Biochemist: Which surface does this 77-residue minibinder cover on the WH1 domain of human WASL, the actin nucleation-promoting factor?

The target sequence is LGKKCVTMSSAVVQLYAADRNCMWSKKCSGVACLVKDNPQRSYFLRIFDIKDGKLLWEQELYNNFVYNSPRGYFHTFAGDTCQVALNFANEEEAKKFRKAVTDLLGRR

The starting binder is MSARFRGMSRAEILAILAEEARRVERRLRRRGLRGEAEDLRRRARNALELAREMPDLFQLGVVVAEDLIEQYERILQ

Backbone model:
């Protein structure tokens, strides 16, 4: 009833995406959350606005999802339509977030 | 990436952004915004490191650095 979605980890990020020409631009910034979505029976990366809490962006952790970490503060993955990058404000938060995501992907 | 960098080498672009970041950091410190200054210093360094050390991500690192500098410049206005 009250636990339709469960947040498993969170961190402050800026999100960038690459267009068809491999040109990166900022899409949003906020709190990235690793979410178990019980109604959808799936897991998501969701970014919420720090000020008003609105959902700004989301990505389902589809089968064979791969989470890359070329730097501790900087993670990348293939999104639904394009390459996506997360730039973390705090490297300690990034480390914990990465562990939560990779632990989840390893259990599946 | 800013059009102002047209025709510049990668090294020139990174040097300009590093200097701009240092200038904004000093302004933040003069205003007593020490946490903000430290945040800018660290994250701008990280973005420029990304651009310098990962050639395929040069444009991304530059954009990240520009965004950080602009974000903090707006606080100073």
């Amino acid at each position: 009833l009250g636990k339709k979605c469960v947040t498993m980890s969170s961190a402050v990020v800026q999100l960038y995406a690459a267009d068809r020409n491999c040109m990166w631009s900022k899409k949003c910034s906020g709190v990235a959350c690793l979410v178990k979505d019980n109604p959808q029976r799936s897991y998501f990366l969701r970014i919420f606005d720090i000020k008003d809490g609105k959902l700004l962006w989301e990505q389902e952790l589809y089968n064979n999802f791969v989470y890359n970490s070329p730097r501790g503060y900087f993670h990348t993955f293939a999104g639904d339509t394009c390459q996506v990058a997360l730039n973390f404000a705090n490297e300690e938060e990034a480390k914990k977030f990465r562990k939560a995501v990779t632990d989840l992907l390893g259990r599946r | 990436m800013s059009a102002r960098f047209r025709g510049m080498s990668r090294a020139e672009i990174l040097a300009i952004l590093a200097e701009e970041a240092r200038r904004v950091e000093r302004r933040l410190r003069r205003r007593g915004l020490r946490g903000e200054a430290e945040d800018l210093r660290r994250r701008a360094r990280n973005a420029l490191e990304l651009a310098r050390e990962m050639p395929d991500l040069f444009q991304l690192g530059v954009v990240v650095a520009e965004d950080l500098i602009e974000q903090y410049e707006r606080i100073l206005q």

Structural biologist: It covers a patch of strands bearing the target's Gln14, Tyr16, Trp24 and Phe74, along with loops bearing Arg71, Tyr73 and Ala89. The binder lays its second and third helices across them. All structures and outcomes here are computed predictions, untested by experiment. Each candidate is compared with the template, the best design so far.

Biochemist: Give me a call on E49I: keep, cut, or indifferent?

Structural biologist: Indifferent; predicted binding is flat. Glu49, on binder helix 2, forms a salt bridge with the target's Arg71 and a hydrogen bond to its Tyr73. Isoleucine only grazes them, which suggests those polar links add little overall. The template stays.

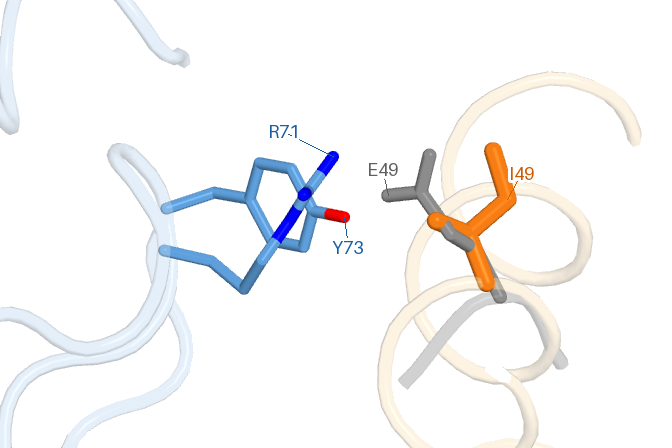
E49I beside Arg71 and Tyr73, with the old side chain gray, the new one orange and target residues blue. Each close-up shows one of several predicted models, with close polar atoms joined by dashes; the text follows the consensus of the predictions, so the two can differ.

Biochemist: Quick sanity check on E53D: gain, loss, or wash?

Structural biologist: A predicted gain, and it becomes the template. The shorter aspartate preserves this helix 2 position's salt bridge to target Arg71, while binder Glu49 lets go of target Arg71 and Tyr73. Aspartate may hold the arginine in a better position, but the contacts do not establish that.

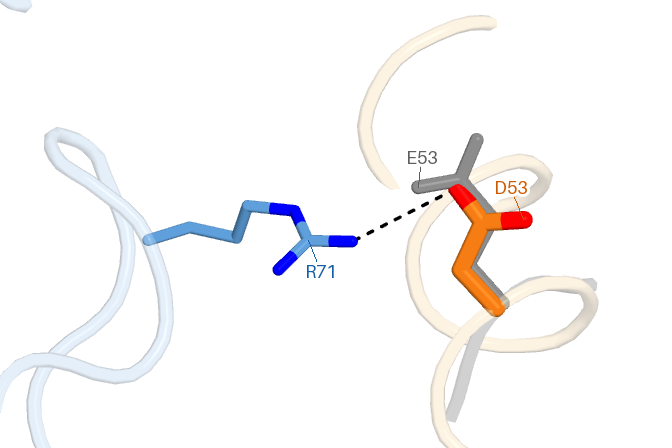
E53D with the target's Arg71.

Biochemist: What is the net effect of adding Q71M?

Structural biologist: A net gain in modelled binding, so it is carried forward. On binder helix 3, Gln71 hardly reaches target Gln14, whereas methionine rests against it. Binder Asp67 also picks up a salt bridge to target Lys26, though binder Leu57 leaves target Pro70. A flexible, nonpolar side chain may seat this end of the helix better.

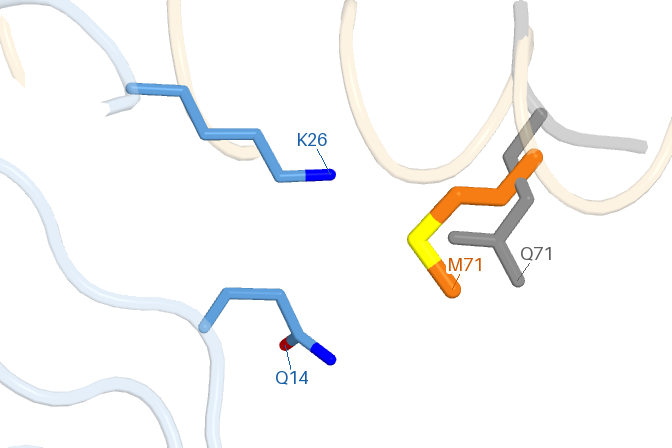
Q71M with the target's Gln14 and Lys26.

Biochemist: Is L60I harmful or helpful to the complex?

Structural biologist: Neither; it is predicted to be roughly neutral. Leu60 on binder helix 3 nestles among the target's Tyr16, Trp24 and Phe74, and isoleucine meets the same rings. The site seems to tolerate different branching at equal size. Leucine stays.

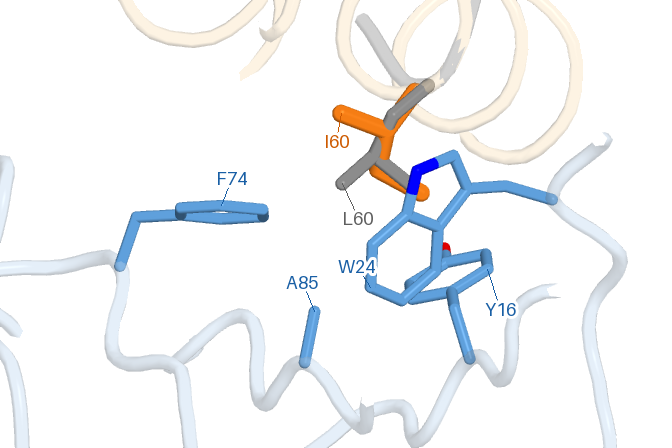
L60I with the target's Tyr16, Trp24, Phe74 and Ala85.

Biochemist: Keep, cut, or indifferent on Q59V?

Structural biologist: Cut; predicted binding worsens sharply. Gln59 on binder helix 3 lies against target Met23 and Trp24 and hydrogen-bonds to the Trp24 backbone. Valine still touches Trp24 but loses Met23, and its side chain cannot make that bond. New nonpolar contacts elsewhere do not compensate, so glutamine's reach and amide probably matter.

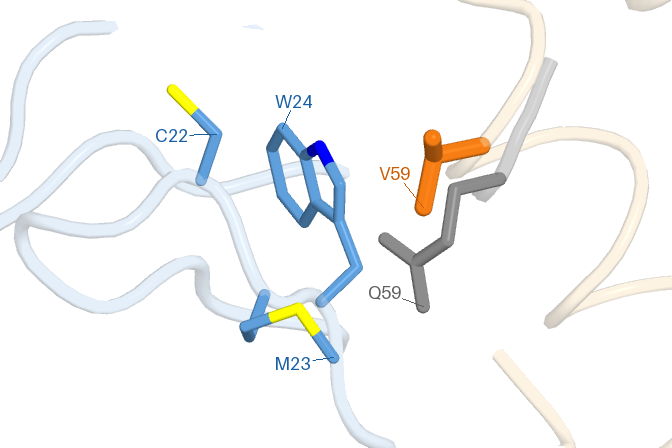
Q59V with the target's Cys22, Met23 and Trp24.

Biochemist: Is N46W a gain, a loss, or a wash?

Structural biologist: A large predicted loss. Asn46 on binder helix 2 leans on target Tyr73, with a backbone hydrogen bond as well. Tryptophan retains both and reaches target Glu91, but target Phe74 now meets binder Val64 in place of Leu60. The bulky ring may shift how the helices sit, although the local contacts alone do not explain the drop.

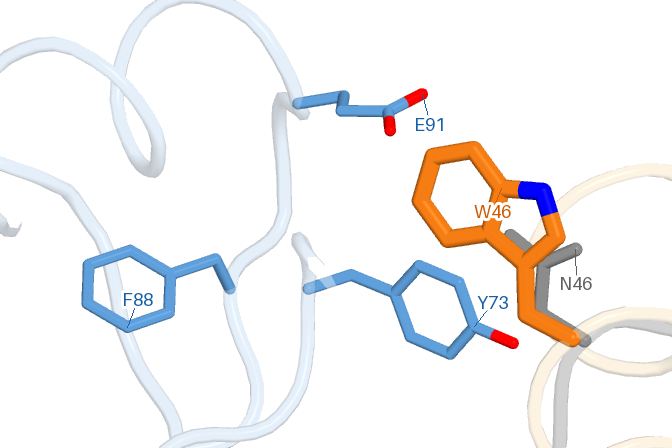
N46W with the target's Tyr73, Phe88 and Glu91.

Biochemist: What is the net effect when the template takes on G61A?

Structural biologist: A net gain in predicted binding, giving a new template. Neither glycine nor alanine at this helix 3 position makes lasting contact with the target. Nearby, however, binder Leu60, Val64 and Asp67 gain packing against target Ala85, Phe74 and Tyr16, respectively, while binder Met54 loses target Arg71. Alanine favors a helix more than glycine does, so it plausibly steadies the binding face.

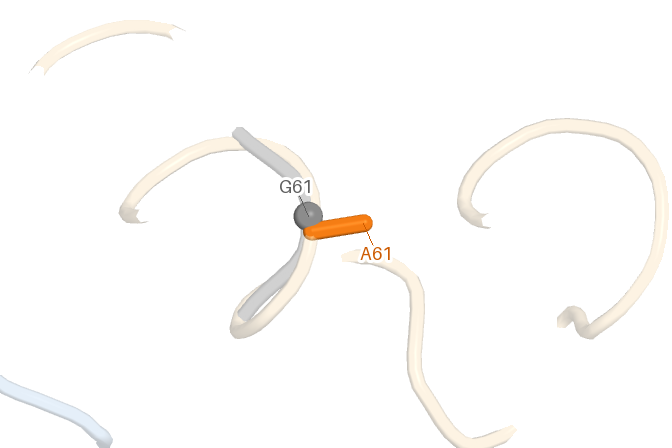
G61A, with no target residue close enough to be drawn.

Biochemist: Does M71N help or harm?

Structural biologist: It harms predicted binding. The short, polar asparagine gives up methionine's contact with target Gln14, and the packing that arrived with G61A disappears too. Binder position 71 seems to need more reach, so methionine stays.

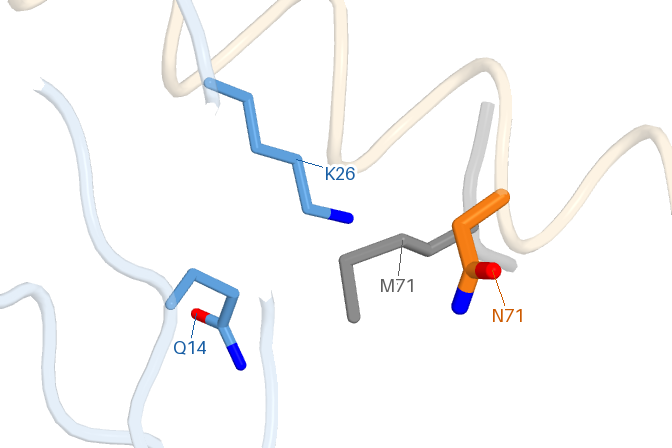
M71N with the target's Gln14 and Lys26.

Biochemist: Your call on L50W: keep, cut, or indifferent?

Structural biologist: Cut; modelled binding worsens. Leucine and tryptophan at this helix 2 position both touch target Phe74. With tryptophan, though, binder Val64 loses target Phe74 and Asn87, and binder Leu60 loses target Ala85. The larger ring probably crowds the neighboring helix.

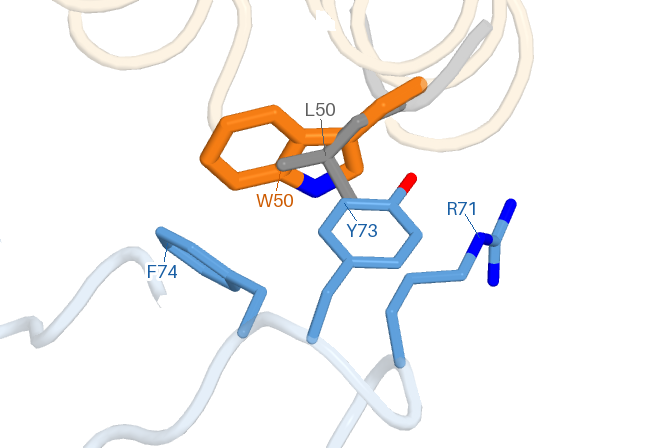
L50W with the target's Arg71, Tyr73 and Phe74.

Biochemist: Quick check on M71Q: gain, loss, or wash?

Structural biologist: A predicted loss. Restoring the binder's original glutamine replaces packing against target Gln14 with a hydrogen bond, and binder Asp67 bonds to Gln14 too. Meanwhile, binder Leu60 and Val64 lose some of their packing. Since glutamine has similar reach, methionine's advantage over both amides probably involves its nonpolar character as well.

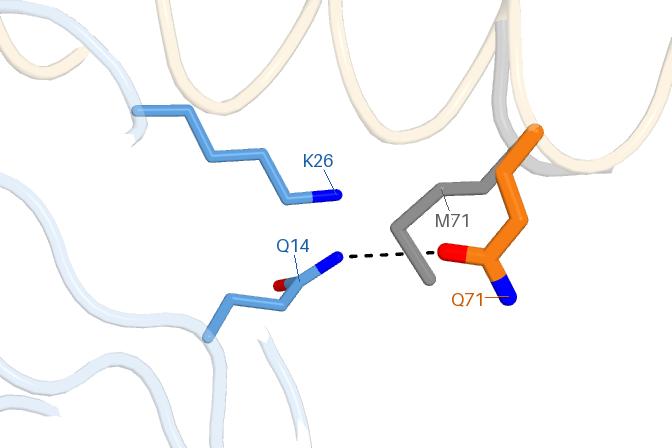
M71Q with the target's Gln14 and Lys26.

Biochemist: What does L60F do to binding overall?

Structural biologist: It brings a large net loss in the prediction. Phenylalanine touches the same target residues as leucine: Tyr16, Trp24, Phe74 and Ala85. But binder Val64 parts from target Phe74 and Asn87, and binder Asp67 no longer rests against target Tyr16. Given that isoleucine is tolerated, the likely problem is a rigid ring too large for the space.

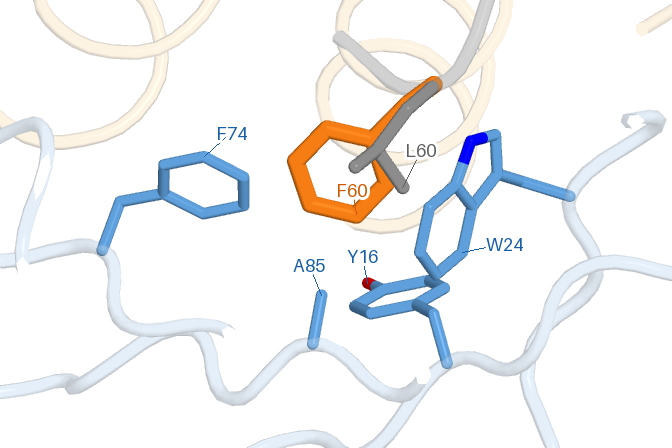
L60F with the target's Tyr16, Trp24, Phe74 and Ala85.

Biochemist: Is V64W harmful or helpful?

Structural biologist: Very harmful, by prediction. Val64 on binder helix 3 fits against target Tyr16, Phe74 and Asn87, and tryptophan trades Phe74 for Tyr73. Binder Arg43, Gln59 and Leu60 also lose target Ala89, Met23 and Ala85, respectively. Such scattered losses suggest that the extra bulk displaces the binder.

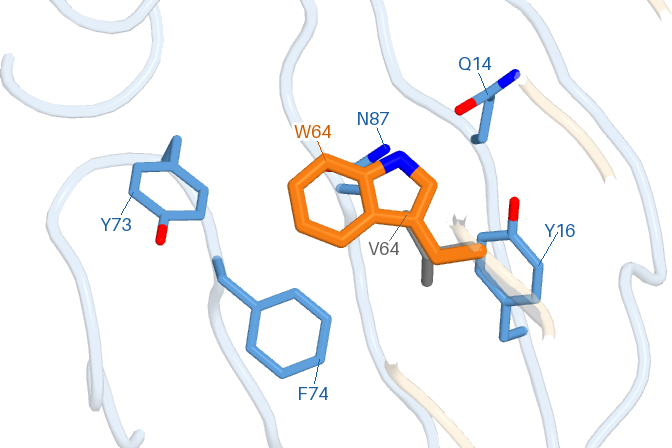
V64W with the target's Gln14, Tyr16, Tyr73, Phe74 and Asn87.

Biochemist: And R42Y: keep, cut, or indifferent?

Structural biologist: Cut; computed binding worsens. In the template, Arg42 on helix 2 only brushes target Ala89. Tyrosine adds a hydrogen bond to target Glu91, but binder Val64 and Met71 lose target Phe74 and Gln14, respectively. That packing, or the positive charge near Glu91, may be worth more than the new bond.

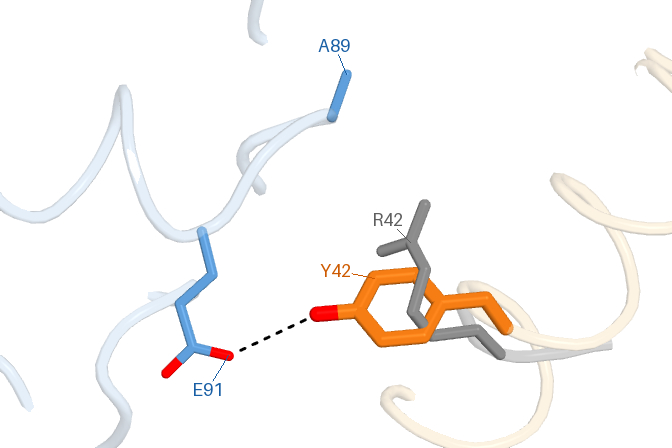
R42Y with the target's Ala89 and Glu91.

Biochemist: Gain, loss, or wash for R43I?

Structural biologist: A large predicted loss. Arg43 on binder helix 2 hydrogen-bonds to target Gln14 and lies against target Ala89; isoleucine keeps only the latter contact. Binder Met71 also leaves Gln14, and binder Val64 leaves target Phe74. Binder Glu49 regains its polar links without rescuing the candidate. The long arginine may help organize the interface around Gln14.

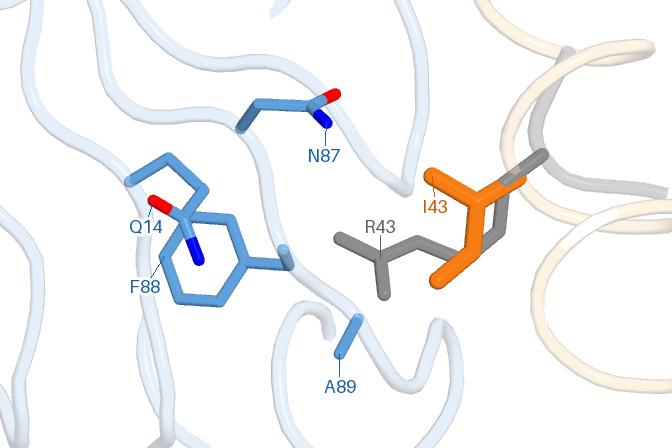
R43I with the target's Gln14, Asn87, Phe88 and Ala89.

Biochemist: Which design comes out best overall?

Structural biologist: E53D+G61A+Q71M, which is predicted to bind far better than the start, with a confidently modelled interface.

Its sequence is MSARFRGMSRAEILAILAEEARRVERRLRRRGLRGEAEDLRRRARNALELARDMPDLFQLAVVVAEDLIEMYERILQ

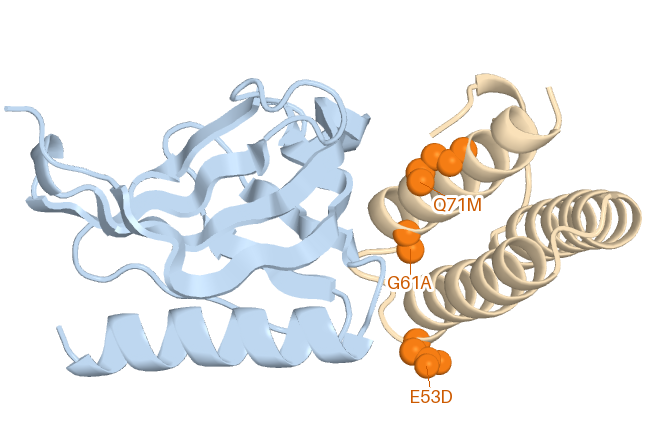
The whole final complex, with the target pale blue, the binder pale orange and the side chains of E53D+G61A+Q71M as orange spheres.

Biochemist: So what does this target want from a binder?

Structural biologist: The predictions favor modest aliphatic side chains, the binder's Leu50, Leu60, Val63 and Val64, over the target's aromatic patch of Tyr16, Trp24 and Phe74. Around that core they favor well-placed polar groups: binder Arg43 to target Gln14, binder Gln59 to the target's Trp24 backbone, binder Asn46 against target Tyr73, and binder Asp53 to target Arg71. Binder Asp67 engages target Tyr16 and Lys26, though no mutation tests it or Val63. Methionine is preferred at binder position 71, and alanine over glycine at 61, away from the contact surface.

They disfavor large aromatics at binder positions 46, 50, 60 and 64, tyrosine at 42, amides at 71, and short nonpolar replacements for Arg43 or Gln59. In these candidates, an added contact tends not to pay when the packing around it suffers.